Shaping a minibinder against a GntR family transcriptional regulator

The binder covers a largely helical, mostly hydrophobic surface of a GntR family transcriptional regulator from Oscillospiraceae, along with the neighbouring loops. The starting design is an 88-residue minibinder that meets this surface with three helices. All structures and effects here are computed, and none has been checked by experiment.

Target sequence: MLTIDLQSRQPIYEQLIYRMSELVALGALAPGEQLPSVRALARDLGINPNTVQKAYQELERRGVICSVAGKGSFIAGGDSAGETLRMRSLEKIRDALESGRRAGVSRAQALETVEYVYKEANV

Starting binder sequence: MSEEEKKEFAKLVLNVLMEILDTLMDEFEAKPPKKRSKKEKDELMGFVIIGGILVYGLYKKYGFLSDEEAERFTKILRNYAQQLLAAQ

Computed backbone of the complex, before any changes:
């Protein structure tokens, strides 16, 4: 289930960007999907177009979307979104290995676990 | 994923995001005005905009939302945007 950690010190906006990137990486939003124009979205939401523009610029800075001159804004290819998800996942794996090592899990046991996880994923 | 599974997953994601936004808006509005930051307000407006992007995609591109569903979600997002604009 997708969740936002309301107790986290991580800014809520950053958590939302991460979740959007996760949706792209999981294929729930297709790379290359065109976003609404800044004006159309601003009109639909009843807000200043500059506010939408700033949000689009931040999404672009984070690699979630890309802008093509004269064409509009699009869901970025999965490289940037997937990279963020991969980096966060690697951090979690590292932390689990450190914790396991302190608890006595051997290198061999950790490697067997890795093999089990990747073998199961082929099913 | 089948087309029906993609539709159900996409709607689940949108509904979860709307519920999270509702919770965050309630918490923001429960704070005394002096404890509300411009950063928090800007971040919530960003979430509203992300919701709008999702509604557009699910409605216009994938056809996963009915006209009624898209209008309902857009109205909710518009109301949140107005609440944020009025907050300072």
């Amino acid at each position: 289930m997708l969740t936002i950690d309301l107790q986290s010190r991580q800014p809520i906006y950053e958590q939302l960007i991460y979740r959007m990137s996760e949706l792209v990486a999981l294929g729930a939003l297709a790379p290359g999907e065109q976003l609404p124009s800044v004006r159309a979205l601003a009109r639909d939401l009843g807000i200043n177009p500059n506010t939408v523009q700033k949000a689009y610029q931040e999404l672009e800075r984070r690699g979630v979307i890309c802008s093509v001159a004269g064409k509009g804004s699009f869901i970025a290819g999965g490289d940037s979104a997937g990279e963020t998800l991969r980096m966060r996942s690697l951090e979690k794996i590292r932390d689990a290995l450190e914790s396991g090592r302190r608890a006595g899990v051997s290198r061999a046991q950790a490697l067997e676990t890795v093999e089990y996880v990747y073998k199961e994923a082929n099913v | 994923m089948s087309e029906e599974e993609k539709k159900e997953f996409a709607k689940l994601v949108l509904n979860v995001l709307m519920e999270i936004l509702d919770t965050l808006m309630d918490e923001f509005e429960a704070k005394p005005p002096k404890k509300r930051s411009k950063k928090e307000k800007d971040e919530l407006m960003g979430f509203v905009i992300i919701g709008g992007i999702l509604v557009y995609g699910l409605y216009k591109k994938y056809g996963f939302l009915s006209d009624e569903e898209a209008e309902r979600f857009t109205k909710i997002l518009r109301n949140y945007a107005q609440q944020l604009l009025a907050a300072q």

Each variant is built on the best design so far, called the current lead, and compared with it. Changed positions always belong to the binder.

1. Changing E to D at position 43 and F to Y at position 47, both in helix 2, has no effect on predicted binding. The shorter D43 loses the glutamate's contact with target Y13. Binder Y47 still lies against target L16, adds I12 and Y13, and hydrogen bonds to the Y13 backbone. Gains and losses may cancel, though contacts also shift elsewhere. Neither change is kept.

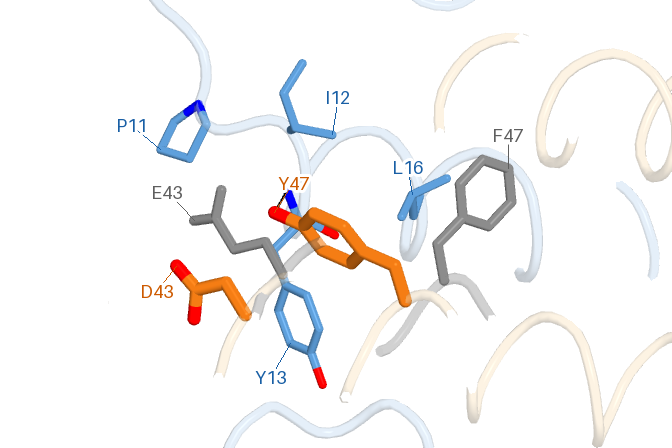
E to D at position 43 and F to Y at position 47 beside target I12, Y13 and L16, with old side chains gray, new ones orange and target residues blue. Throughout, dashed lines are the polar contacts of just the one model drawn; the discussion ignores those that don't recur across predictions.

2. Carrying F to K at position 9, in helix 1, the binder is unchanged in predicted binding. The phenylalanine rests on target L23 and A28, whereas the lysine only grazes target L2 and L26. Losing the ring at no apparent cost suggests that it contributes little here. The starting design remains the current lead.

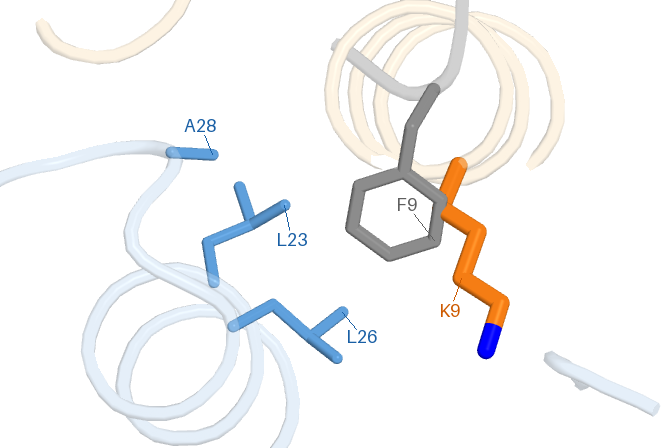
F to K at position 9, with target L23, L26 and A28.

3. The variant with I to V at position 49 and G to M at position 52, both in helix 2, keeps the modelled strength of the current lead. The valine retains target V52 and A55, gives up I47 and T51, and picks up target Y56. The methionine reaches target L41 and L45, where glycine offered almost nothing. The added hydrophobic contact may just offset the trimmed side chain, and the pair is not kept.

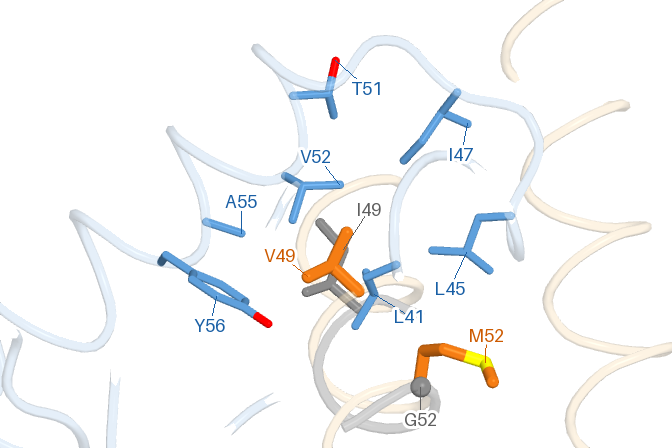
I to V at position 49 and G to M at position 52, among target L41, L45, I47, T51, V52, A55 and Y56.

4. Changing I to K at position 49 weakens predicted binding. The isoleucine sits against target I47, T51, V52 and A55, a mostly nonpolar patch. With lysine the binder cannot be placed reliably, so there are no new contacts to read. A likely cause is the cost of burying a charge, which fits the tolerance for nonpolar valine in variant 3. Binder I49 stays.

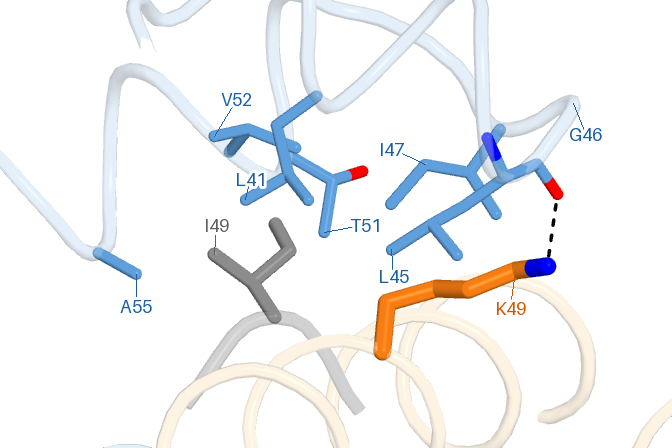
I to K at position 49, with target I47, T51, V52 and A55.

5. With I to V at position 20, in helix 1, the binder is expected to bind about as well as the current lead. Both side chains contact target I4, so a branched hydrophobic residue one carbon smaller seems to do the same job. The change is not carried forward.

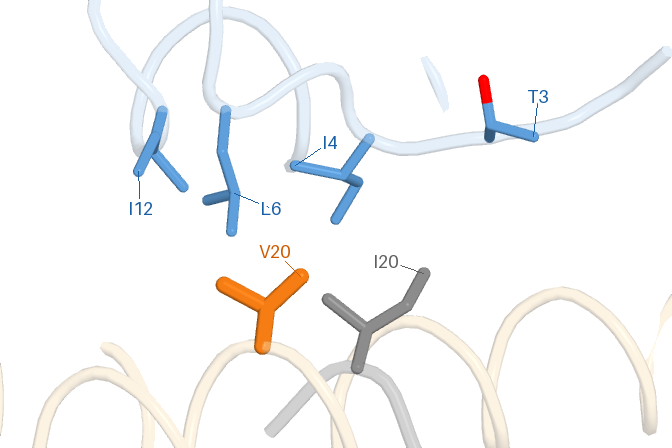
I to V at position 20, near target I4, L6 and I12.

6. The computed interaction keeps its strength with E to A at position 43 and Y to F at position 56, both in helix 2. The alanine only brushes target Y13, which the glutamate lay against. The phenylalanine holds target P36 but loses the tyrosine's contact with L35. This design appears to tolerate the two losses together, and the current lead stands.

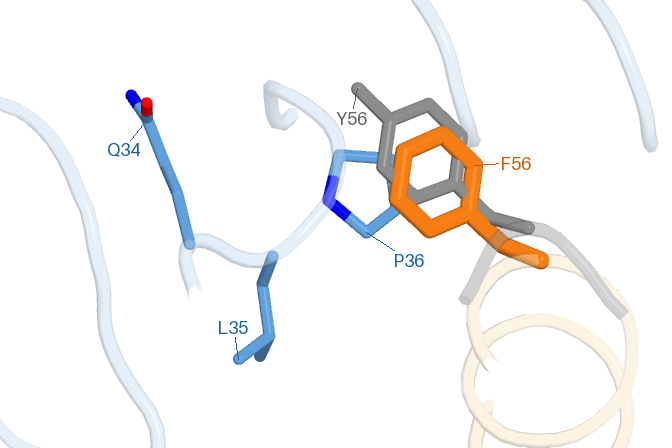
Y to F at position 56, beside target Q34, L35 and P36.

7. Changing G to I at position 57, in helix 2, greatly improves predicted binding. Glycine has no lasting contact with the target, while isoleucine reaches target L29 and E33 in a loop and I75 on a strand. It probably fills an empty space and buries nonpolar surface, and replacing glycine may also steady the helix. Elsewhere, binder K6 gains contact with target G27. This variant becomes the current lead.

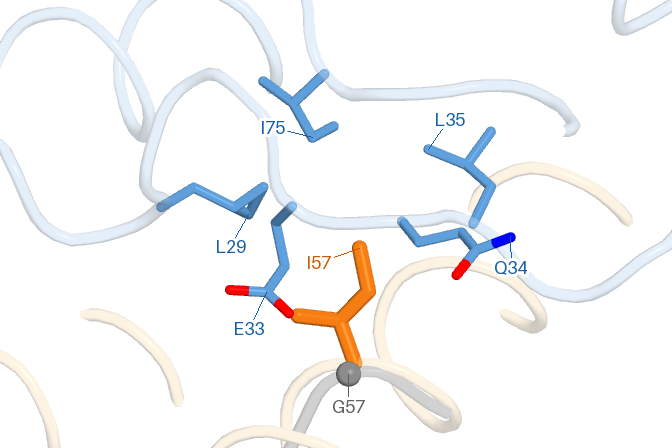
G to I at position 57, with target L29, E33 and I75.

8. Carrying K to R at position 6, in helix 1, the binder matches the current lead in predicted binding. The lysine lies along target G27 and A28, and the arginine instead hydrogen bonds to the G27 backbone. This looks like an even trade, and binder K6 is retained.

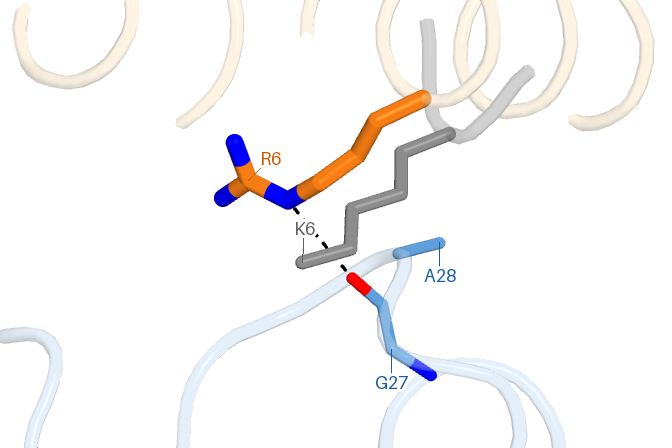
K to R at position 6, next to target G27 and A28.

9. The variant with F to K at position 9 and F to H at position 47 gains modelled strength over the current lead. Binder F9 contacts target L2, L23, L26 and A28, whereas K9 just skims L23. The histidine keeps the old ring's contacts with target I12 and L16, adds Y13 and hydrogen bonds to its backbone. That bond is a tempting explanation, but tyrosine made one too in variant 1 without a net gain, and neither change is tested alone on this lead. Both are carried forward.

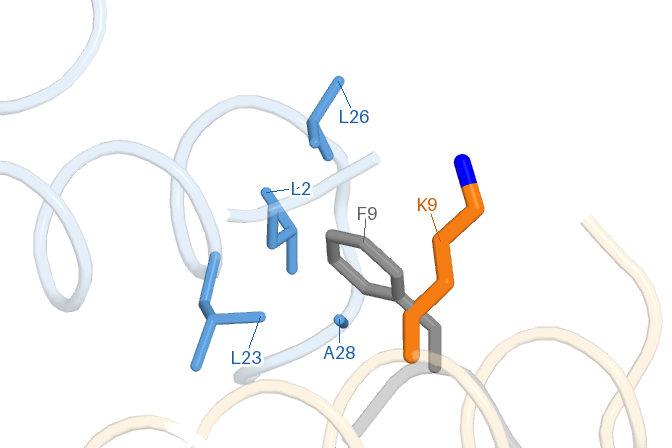
F to K at position 9, with target L2, L23, L26 and A28.

10. Changing R to D at position 78, in helix 3, severely weakens predicted binding. The arginine hydrogen bonds to the backbone of target D44 and leans on L45, while the variant yields no trustworthy bound arrangement. Aspartate is much shorter, cannot donate that bond and may be repelled by target D44, any of which could explain the loss. Binder R78 stays.

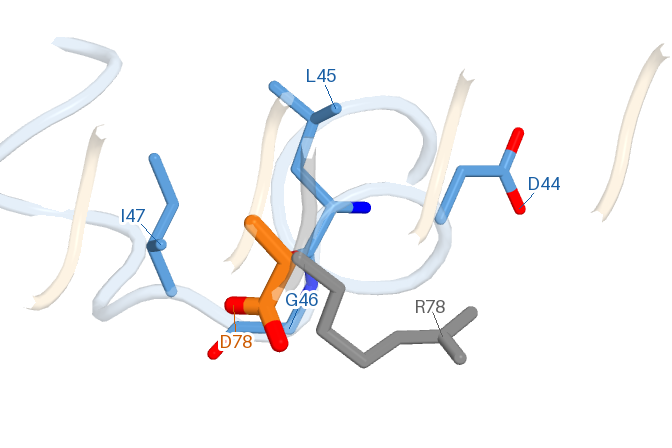
R to D at position 78, beside target D44, L45, G46 and I47.

11. With V to F at position 13, in helix 1, the binder is predicted to bind better than the current lead. Valine reaches only target L23, but the ring spreads across L16, R19, M20 and L23, apparently making fuller use of this helical face. Binder L54 also gains contact with target L29, and binder Y62 gains a hydrogen bond to the backbone of target A28. This variant becomes the current lead.

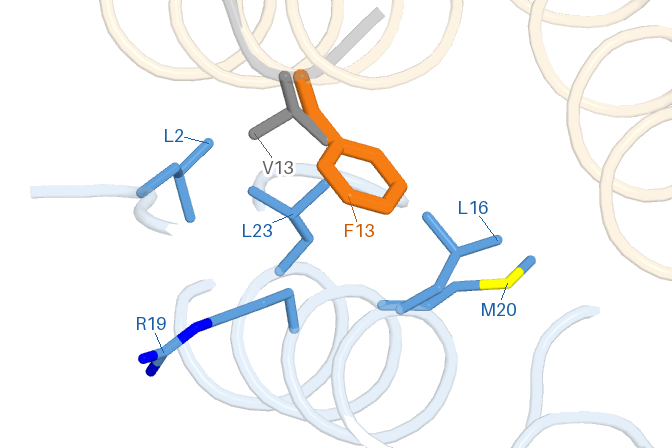
V to F at position 13, with target L16, R19, M20 and L23.

12. The computed interaction loses much of its strength with Y to F at position 56. Without the hydroxyl, the ring keeps target P36 but loses L35, and binder F13 comes away from target L16 and M20. The same change was tolerated in variant 6, on an earlier design and with a partner change, so its cost seems to depend on context. Perhaps the tyrosine helps hold the alignment that F13 needs. Binder Y56 stays.

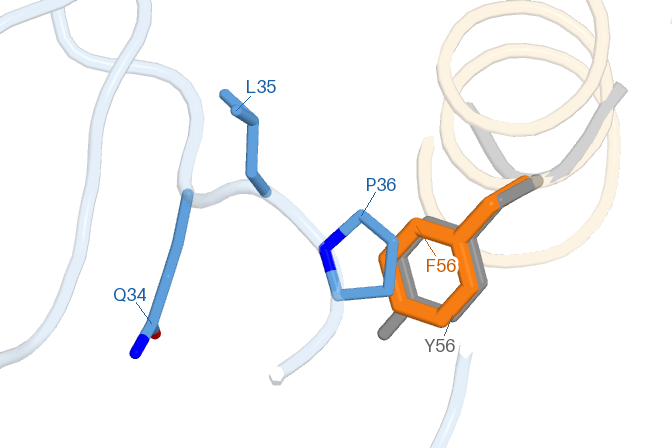
Y to F at position 56, near target Q34, L35 and P36.

13. Changing I to R at position 20 weakens predicted binding. The arginine gives up target I4 and finds no stable replacement. Along the same helix, binder K6 loses target G27 and A28, and binder F13 loses target L16. Since valine was tolerated here, a compact nonpolar side chain probably helps seat helix 1. The change is dropped.

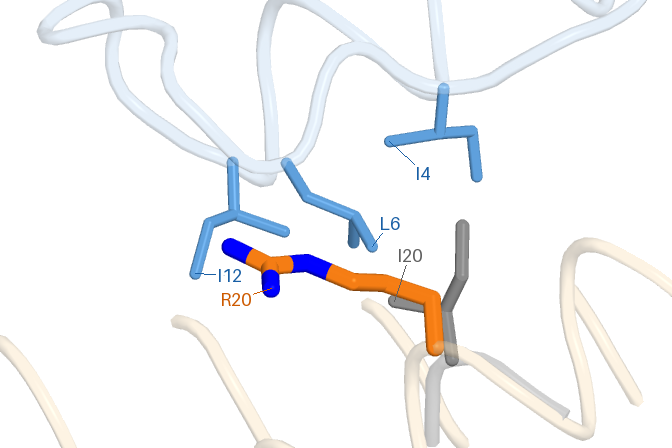
I to R at position 20, with target I4, L6 and I12.

14. Carrying E to L at position 43, the binder falls behind the current lead in predicted binding. The leucine touches target I12 in place of Y13. Binder F13 loses target M20, binder I50 loses target L59, and binder Y62 loses its bond to target A28. Aspartate and alanine were tolerated in earlier paired changes despite loosening the Y13 contact, so these wider disturbances may matter more. Binder E43 stays.

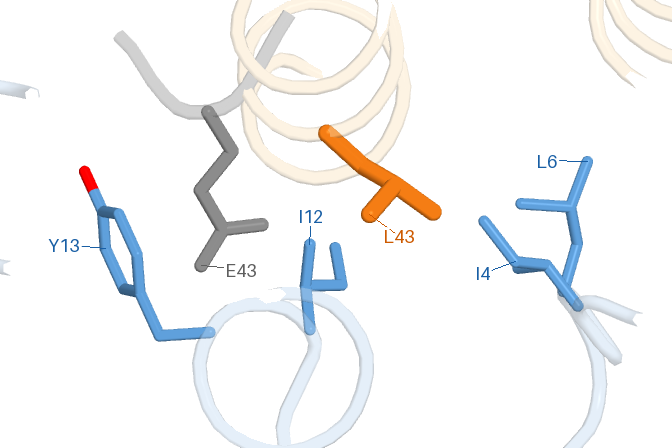
E to L at position 43, near target I12 and Y13.

15. The variant with K to Y at position 6 loses modelled strength against the current lead. The tyrosine contacts target G27 and bonds to its backbone but leaves A28. Arginine made a similar trade harmlessly, so the local contacts do not explain the result. The cost may lie elsewhere, as binder F13 loses target L16 and binder Y62 loses its bond to target A28. The change is not kept.

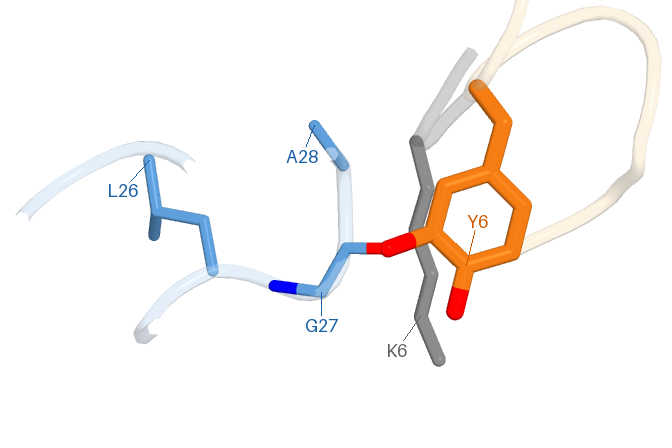
K to Y at position 6, beside target L26, G27 and A28.

16. Changing V to A at position 48 and Y to F at position 56, both in helix 2, sharply weakens predicted binding. The alanine hardly reaches target L45, on which the valine rested. Binder F56 retains target L35 and P36, but the whole binder shifts, with K6 leaving target G27 and A28 and F13 leaving target L16. The change at position 56 was very costly by itself in variant 12, so the alanine's share is unknown. Neither is kept.

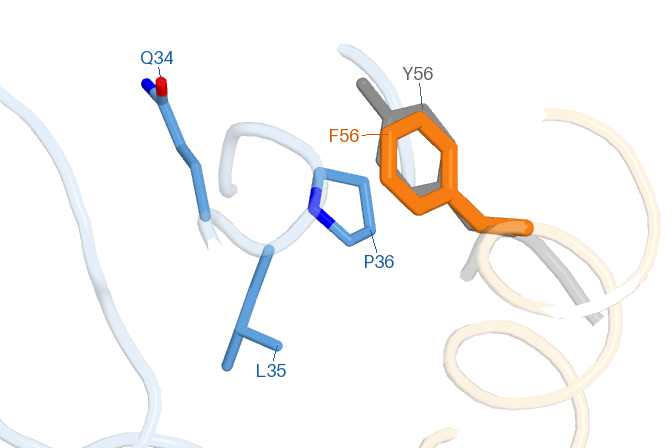
Y to F at position 56, with target Q34, L35 and P36.

The best design overall is variant 11, which has a confidently modelled interface and is predicted to bind far better than the start. It carries F to K at position 9, V to F at position 13, F to H at position 47 and G to I at position 57.

Final binder sequence: MSEEEKKEKAKLFLNVLMEILDTLMDEFEAKPPKKRSKKEKDELMGHVIIGGILVYILYKKYGFLSDEEAERFTKILRNYAQQLLAAQ

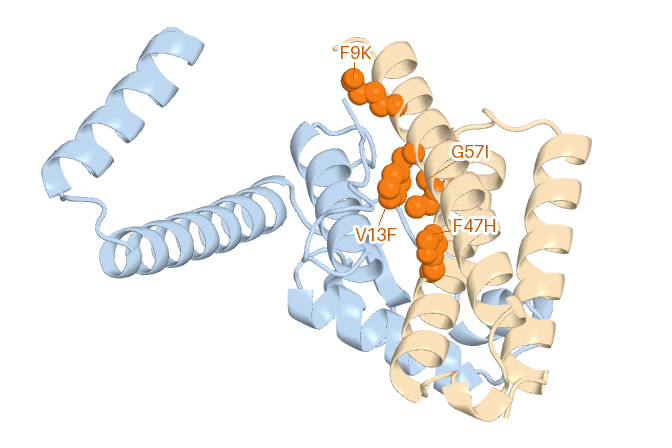
The whole final complex, with the target pale blue, the binder pale orange and the side chains that differ from the start as orange spheres.

The predictions favor a broad hydrophobic interface with its gaps filled. The clearest gains come from isoleucine at position 57, against target L29, E33 and I75, and phenylalanine at position 13, across target L16, R19, M20 and L23. Branched nonpolar side chains suit position 49, by target V52 and A55, and position 20, by target I4. Histidine at position 47 and lysine at position 9 are favored as a pair.

Among the polar residues, the predictions favor keeping arginine at position 78 for the backbone of target D44 and, in the final design, tyrosine at position 56 beside target L35 and P36. Binder Y62 and Q82 also bond to the target backbone, though neither is varied. The changes to avoid are a positive charge at position 20 or 49, aspartate at 78, leucine at 43, tyrosine at 6 and, once the other gains are in place, loss of the hydroxyl at 56.